# Designing a minibinder for an Enterococcus response regulator

How can a small protein grip a surface that combines an exposed strand edge, greasy side chains and charges of both signs? Each asks for different chemistry, and any polar group buried on binding needs a partner to replace the water it loses.

This is the problem posed by the target, a LytR/AlgR family response regulator transcription factor from Enterococcus, possibly just one domain of it. All structures and binding effects here, however plausible, are computed and not measured.

Target sequence: MFKIAICNDAEEINSQIEAFIHAYSLDSYKVDVFSDSYSLIQSLKNNDHMLYFLNIEKDNQGIEVAKTVRKYNLNAFIVFLANHKKYMSEIFEIRTFDYVLKPVTKERIFRIMDDISRLLNLNKKQFVFFS

Starting binder, 82 residues: MDEKIVIEVEIDENGEITIDLEVKLINEDGEEVEVGRLVYENQKNGGESIKPAKMSPKLTKEKFLELFEKAEEVLEEVKKSL

Computed backbone of the complex, before any changes:
């Protein structure tokens, strides 16, 4: 089962993204919402979320959360939600999947989910191709 | 080893802009190898997105930042032409 983590301290943004993911597919994804970075970081010891939506506010706290996620999971898809384009060096270092300027739209979430779904299907086909 | 940056710009019927930037290295045999790709989207309903679509180990941070700066430059030129 594909697990998705959403972490930021703005409840409205968390709820919007969760609603968009459910509109994309009713039952294919398990969405876990974290209201603070501490609870997400504690969850990394026992969880293997495959997609992370991390909201970056004015400070770079979301960047530090992403660096911690990367220590536990090199293959996870990390998507940043941001108000500005200041963190391009950091998104390179973290191997970010997508960097999205707010406001976040349903259309943008659907494109992200489409892209991830395509990559996962390609990986399955690559396995069969090499066998 | 030589390098080249390939830039493709798409403007759809709704005026939505996609800028696809690739970095390729050219070896001694003239073969091109893609080592990096940045997709920059500026869309009316889909918003703005910066996607590092490929980051091979040969792609440096400095080259990645160059792609981003080039994408913004191209975007401004496209907007002026509209």
């Amino acid at each position: 089962m594909f697990k998705i983590a959403i972490c930021n301290d703005a409840e409205e943004i968390n709820s919007q993204i969760e609603a968009f993911i459910h509109a994309y597919s009713l039952d294919s994804y398990k969405v876990d919402v974290f209201s603070d970075s501490y609870s997400l970081i504690q969850s990394l010891k026992n969880n293997d979320h495959m997609l992370y939506f991390l909201n970056i506010e004015k400070d770079n706290q979301g960047i530090e959360v992403a660096k911690t996620v990367r220590k536990y999971n090199l293959n996870a898809f990390i998507v940043f939600l941001a108000n500005h384009k200041k963190y391009m060096s950091e998104i390179f270092e973290i191997r970010t999947f997508d960097y999205v300027l707010k406001p976040v739209t349903k259309e943008r979430i659907f494109r992200i989910m489409d892209d991830i779904s395509r990559l996962l299907n390609l990986n399955k086909k690559q396995f069969v191709f090499f066998s | 080893m030589d390098e080249k940056i390939v830039i493709e710009v798409e403007i759809d019927e709704n005026g939505e802009i996609t800028i696809d930037l690739e970095v390729k290295l050219i070896n001694e045999d003239g073969e091109e190898v893609e080592v990096g790709r940045l997709v920059y989207e500026n869309q009316k309903n889909g918003g703005e997105s910066i996607k590092p679509a490929k980051m091979s180990p040969k792609l440096t941070k400095e080259k990645f930042l160059e792609l981003f700066e080039k994408a913004e430059e191209v975007l401004e030129e496209v907007k002026k032409s509209l």

Each step makes substitutions in the binder and compares the variant with the parent sequence, the best design up to that point.

## Step 1: methionine 55 to aspartate

Met55, on the binder's fourth strand, rests against target Phe92 and Arg95 and hydrogen-bonds to Arg95 through its backbone. What is aspartate likely to do to binding?

Prediction: Likely diminish it greatly. Asp55 makes no lasting contact, and binder Phe64 loses target Ile91. A short, charged side chain probably cannot cover the phenylalanine ring as methionine does. The parent stays.

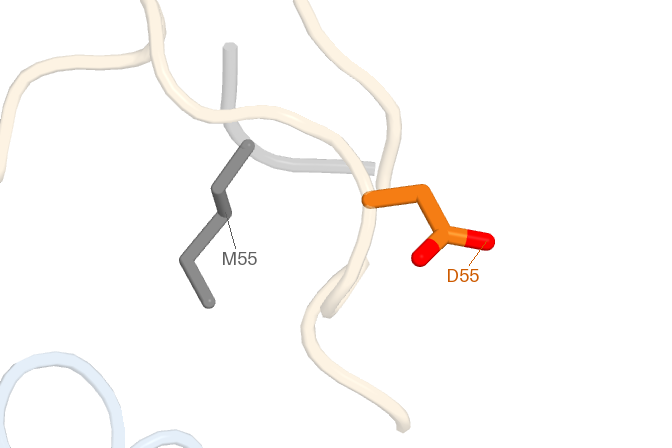
Methionine 55 to aspartate, with the old binder laid onto the new pose; old side chains are gray, new ones orange and target residues blue, though none is close enough to draw here. Only one of the repeated predictions is pictured each time, with dashes for its possible hydrogen bonds; the text counts only contacts that most of the models share.

## Step 2: glutamate 16 to tyrosine

Glu16, on the second strand, only grazes target Arg111. Does tyrosine favour binding or disfavour it?

Prediction: Neither, it seems. Tyr16 finds no steady partner, and binder loop residues Gln43, Asn45 and Gly46 lose hydrogen bonds to the target, apparently at little cost. The substitution is not kept.

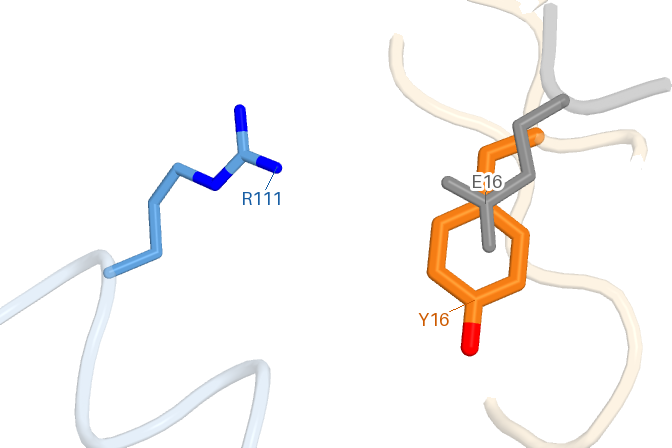
Glutamate 16 to tyrosine, with target Arg111.

## Step 3: isoleucine 50 to glutamine, methionine 55 to glutamate

Ile50, on the fourth strand, nestles against target Lys85, Met88 and Tyr99 and pairs its backbone with Tyr99. Met55 lies against target Phe92 and Arg95. Does this variant retain less affinity than the parent sequence?

Prediction: Yes, far less. No reliable bound arrangement emerges. Both substitutions put polar groups on largely hydrophobic surfaces, so either could be responsible. Both are dropped.

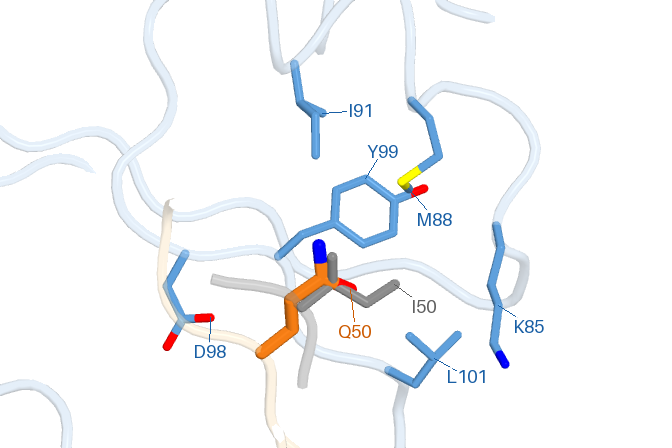
Isoleucine 50 to glutamine, laid onto the parent's pose, near target Met88, Tyr99 and Leu101.

## Step 4: isoleucine 50 to threonine

Here Ile50, the neighbour of target Met88 and Tyr99, changes alone. Could you say whether threonine is a favourable change for binding?

Prediction: No, strongly unfavourable. The variant cannot be placed on the target with confidence. Threonine keeps isoleucine's branched shape but is smaller and carries a hydroxyl, which suggests that this spot needs nonpolar bulk. Ile50 stays.

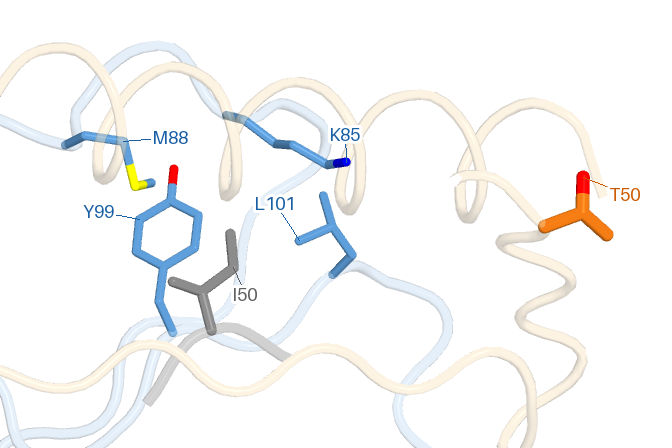
Isoleucine 50 to threonine, laid onto the parent's pose, with target Lys85, Met88, Tyr99 and Leu101.

## Step 5: glutamate 41 to tyrosine, lysine 51 to leucine

Glu41, on the third strand, forms salt bridges with target Arg108 and Arg111. Lys51, on the fourth, touches target Asp98 and pairs with Asp115. Do these substitutions reduce affinity?

Prediction: No, affinity seems steady. Tyr41 leans on Arg108 and Leu51 still touches Asp98. The lost salt bridges may be worth little so near water, or packing may compensate. Neither substitution is kept.

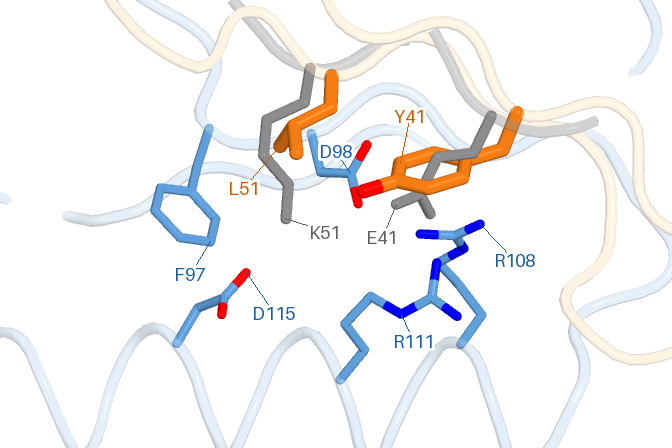
Glutamate 41 to tyrosine and lysine 51 to leucine, near target Asp98, Arg108, Arg111 and Asp115.

## Step 6: asparagine 45 to threonine

Asn45, in a loop, hydrogen-bonds through its backbone to target Thr105. Is threonine something I'd regret ordering?

Prediction: Not really; binding is about unchanged. Thr45 makes the same bond, probably because it does not depend on the side chain. The parent stands.

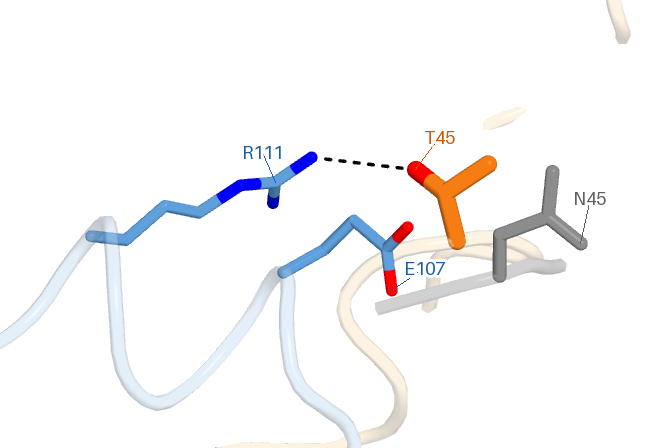
Asparagine 45 to threonine, with target Glu107 and Arg111.

## Step 7: glutamine 43 to methionine, proline 52 to isoleucine

Gln43, in the same loop, hydrogen-bonds to target Arg111, and Pro52, on the fourth strand, touches target Thr96. What is this pair likely to do to binding?

Prediction: Likely diminish it. Met43 lies against target Glu107, Arg108 and Arg111, and Ile52 pairs its backbone with target Phe97, while binder Tyr40 loses its bond to target Lys85. Methionine may suit this charged patch poorly, or proline's rigidity may be missed. Both are dropped.

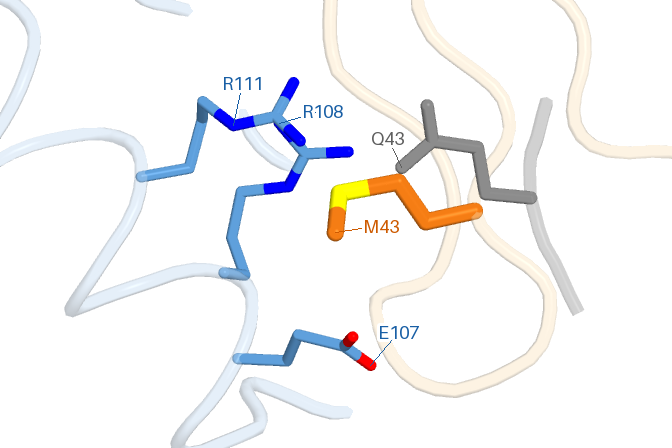
Glutamine 43 to methionine, with target Glu107, Arg108 and Arg111.

## Step 8: tyrosine 40 to glutamate, phenylalanine 68 to methionine

Tyr40, on the third strand, hydrogen-bonds to target Lys85. Phe68, on the binder's helix, presses on that lysine and on target Met88. Does the pair favour binding or disfavour it?

Prediction: Disfavours it heavily. No dependable complex is found, although glutamate could in principle attract Lys85. Removing both rings may loosen the interface or the binder's own fold, and their effects cannot be separated. The parent stays.

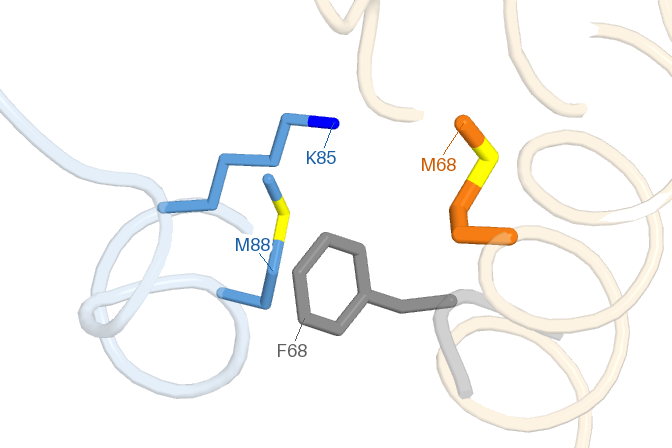
Phenylalanine 68 to methionine, with target Lys85 and Met88.

## Step 9: lysine 51 to serine, phenylalanine 64 to tyrosine

Lys51 contacts target Asp98 and Asp115. Phe64, on the helix, sits against target Met88, Ile91 and Phe92. Does this variant retain less affinity than the parent sequence?

Prediction: Yes, much less. Its position on the target becomes uncertain. Since lysine was replaceable in step 5, suspicion falls on tyrosine's hydroxyl entering a greasy patch, though serine may contribute. Neither is kept.

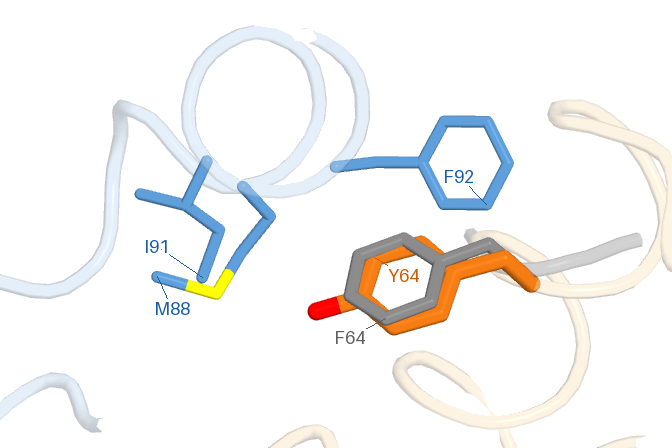
Phenylalanine 64 to tyrosine, with target Met88, Ile91 and Phe92.

## Step 10: glutamate 48 to aspartate, serine 49 to lysine

Both sit on the fourth strand. Glu48 forms a salt bridge with target Lys85, and touches and pairs backbones with target Leu101. Ser49 lies against target Arg108. Would this be a favourable change for binding?

Prediction: No, very unfavourable. The variant settles into no trustworthy binding mode. Aspartate has less reach and favours strands less, while lysine brings bulk and positive charge beside Arg108. Either might upset the pairing, and both are dropped.

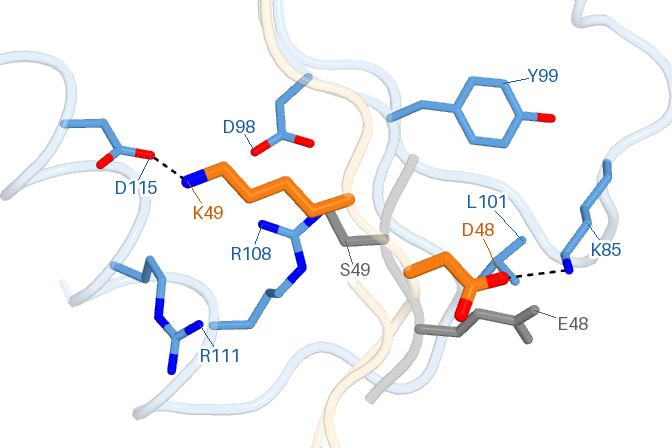
Glutamate 48 to aspartate and serine 49 to lysine, near target Lys85, Leu101 and Arg108.

## Step 11: alanine 53 to arginine, methionine 55 to tyrosine

Ala53, on the fourth strand, has no steady target contact, while Met55 meets target Phe92 and Arg95. Do these substitutions reduce affinity?

Prediction: No, affinity seems to increase. Arg53 forms salt bridges with target Asp98 and Asp115, rests on target Phe97 and hydrogen-bonds to its backbone. Tyr55 keeps methionine's contacts and adds a hydrogen bond to the backbone of target Thr96. Either or both could supply the gain. This variant becomes the parent sequence.

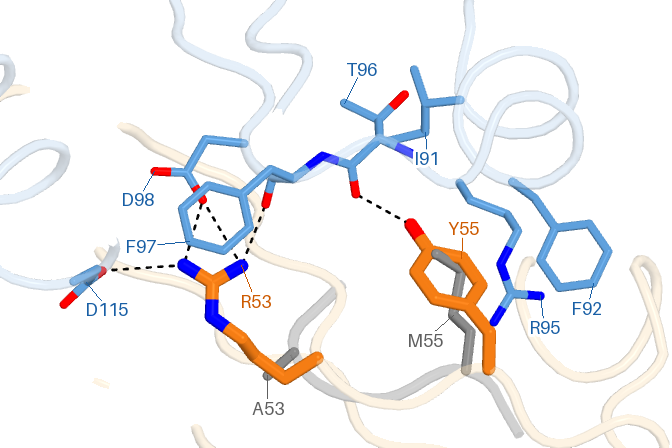
Alanine 53 to arginine and methionine 55 to tyrosine, near target Phe92, Arg95, Thr96, Phe97, Asp98 and Asp115.

## Step 12: glutamate 41 to aspartate, isoleucine 50 to glutamate

In this parent, Glu41 pairs with target Arg108, and Ile50 still meets target Lys85, Met88 and Tyr99. Would I regret ordering this pair?

Prediction: Probably; binding gets far worse. No convincing bound structure appears. Burying a charge at position 50 is the likelier cause, given step 4, although aspartate is not tested alone. Both are dropped.

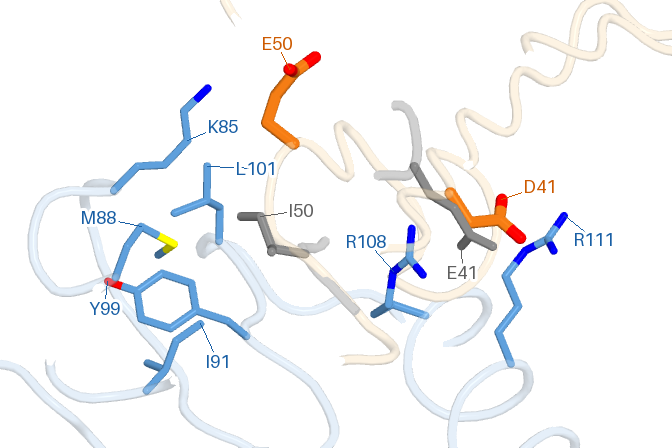
Glutamate 41 to aspartate and isoleucine 50 to glutamate, laid onto the parent's pose, near target Met88, Tyr99 and Arg108.

## Step 13: arginine 53 to histidine

Arg53 engages target Phe97, Asp98 and Asp115. What is histidine likely to do to binding?

Prediction: Likely diminish it sharply. His53 holds no steady contact. Shorter and mostly uncharged, it probably cannot span the aspartates. This supports a real role for arginine in this parent, and Arg53 stays.

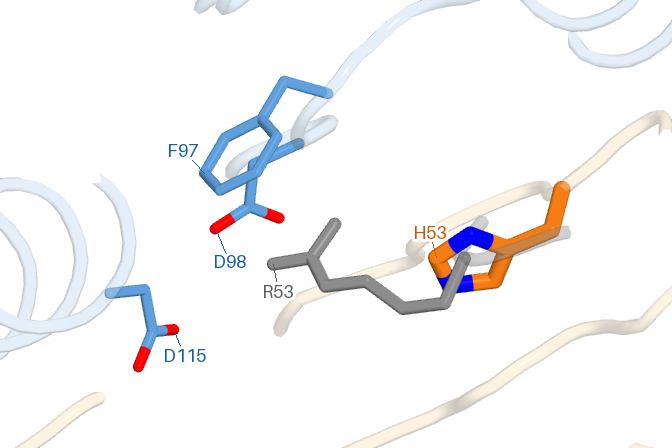
Arginine 53 to histidine, with target Phe97, Asp98 and Asp115.

## Step 14: serine 49 to tyrosine, lysine 54 to leucine

Ser49 touches target Arg108, while Lys54, further along the strand, has no lasting target contact. Does this pair favour binding or disfavour it?

Prediction: Disfavours it strongly. Tyr49 touches target Val100 and Arg108, and Leu54 reaches target Phe92 and Arg95, but binder Tyr55 loses its backbone bond to Arg95. Added bulk may displace the strand, though the contacts hardly explain so large a loss. Neither is kept.

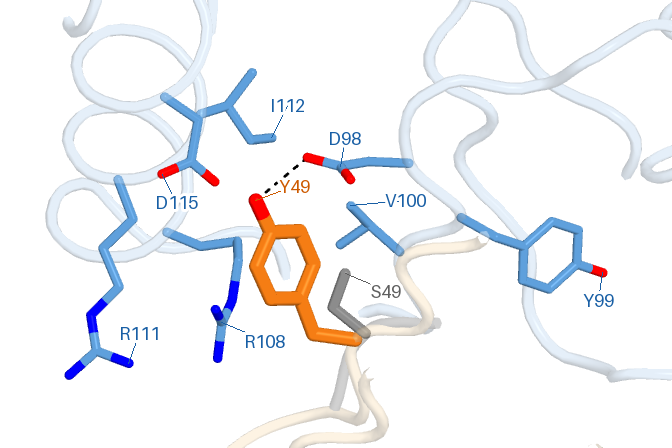
Serine 49 to tyrosine, near target Val100, Arg108 and Arg111.

## Step 15: isoleucine 11 to valine

Ile11, on the first strand, makes no steady target contact. Does the valine variant retain less affinity than the parent sequence?

Prediction: No, it retains about the same. Val11 also stays clear of the target, so trimming a methyl group here probably matters little. The parent stands.

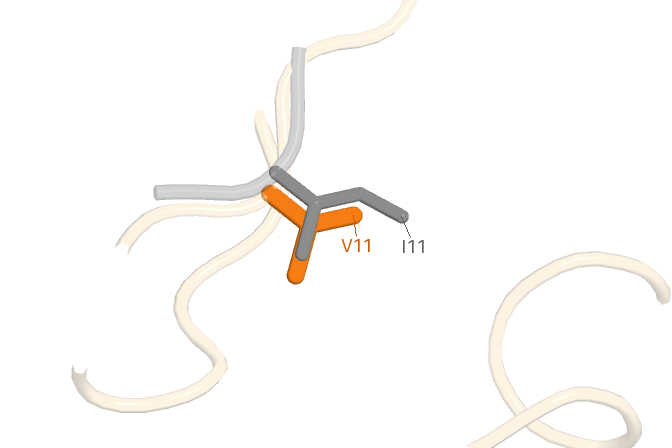
Isoleucine 11 to valine, with no target residue close enough to draw.

## Step 16: glutamate 16 to aspartate

In this parent, Glu16 forms a salt bridge with target Arg111 but also approaches the like charge of target Glu107. Is aspartate a favourable change for binding?

Prediction: Yes, favourable. Asp16 has no steady contact, while binder Asn45 now touches Glu107. Shortening may ease repulsion, but tyrosine removed the charge without benefit in an earlier parent, so the reason is unclear. This variant becomes the parent sequence.

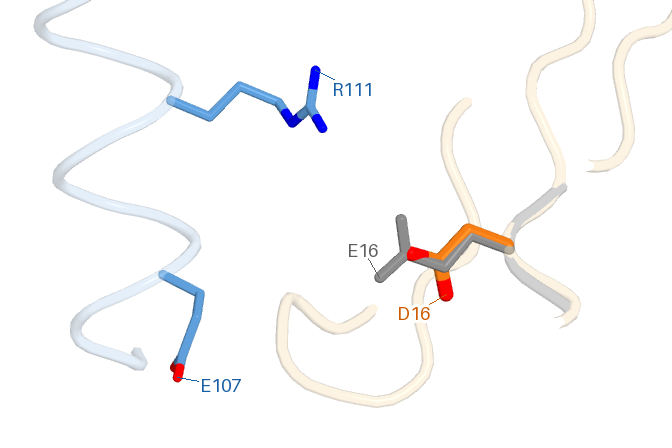
Glutamate 16 to aspartate, with target Glu107 and Arg111.

## Step 17: glutamate 48 to lysine

Glu48 forms a salt bridge with target Lys85 and lies along target Leu101. Does lysine reduce affinity?

Prediction: Yes, affinity seems to decrease. Lys48 keeps the packing and backbone pairing with Leu101 but brings a like charge near Lys85, and binder Tyr40 loses its bond to that lysine. Attraction turned to repulsion is the likely cause. Glu48 stays.

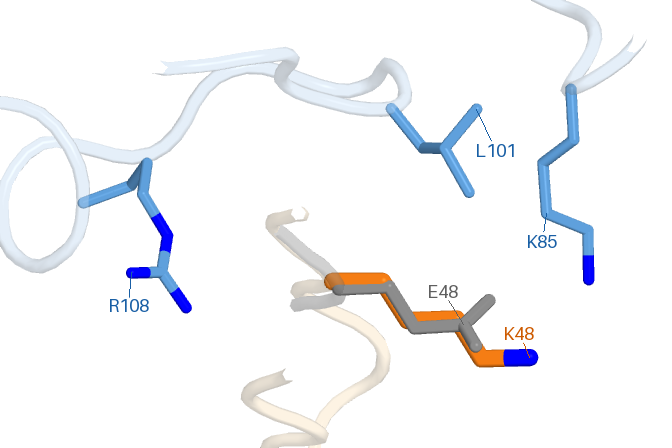
Glutamate 48 to lysine, with target Lys85, Leu101 and Arg108.

## The resulting design

The best design comes from step 16 and carries alanine 53 to arginine, methionine 55 to tyrosine and glutamate 16 to aspartate. It is predicted to bind far better than the starting binder, with a confidently modelled interface.

Final sequence: MDEKIVIEVEIDENGDITIDLEVKLINEDGEEVEVGRLVYENQKNGGESIKPRKYSPKLTKEKFLELFEKAEEVLEEVKKSL

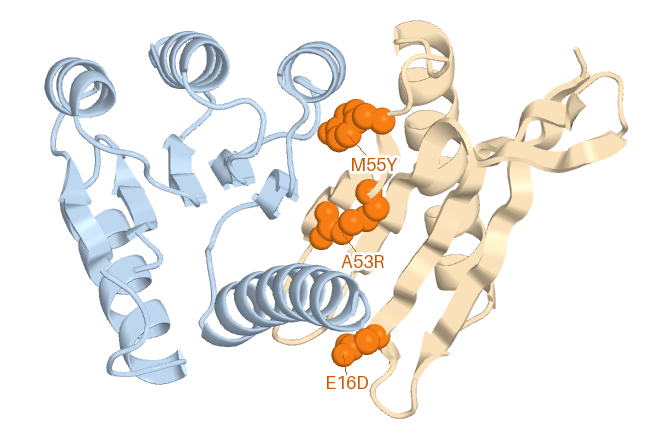
The final complex, with the target pale blue, the binder pale orange and the side chains that differ from the start as orange spheres.

## What does this target want from a binder?

The predictions favour a binder strand that pairs with target Tyr99 and Leu101, backed by hydrophobic packing on Met88, Ile91 and Phe92. On the binder, that means isoleucine at 50 and methionine or tyrosine at 55. Phenylalanines at 64 and 68 are worth keeping, although each was changed only alongside another residue.

Around this core, they favour well-placed charges: arginine at binder position 53 for target Asp98 and Asp115, and glutamate at 48 for target Lys85. Aspartate is preferred at 16, for uncertain reasons, while 11, 41, 45 and 51 tolerate some change.

The predictions argue against polar residues at 50, acids at 55, histidine at 53 and lysine at 48. Bulk at 49 and a hydroxyl at 64 also look risky, on evidence from paired substitutions only.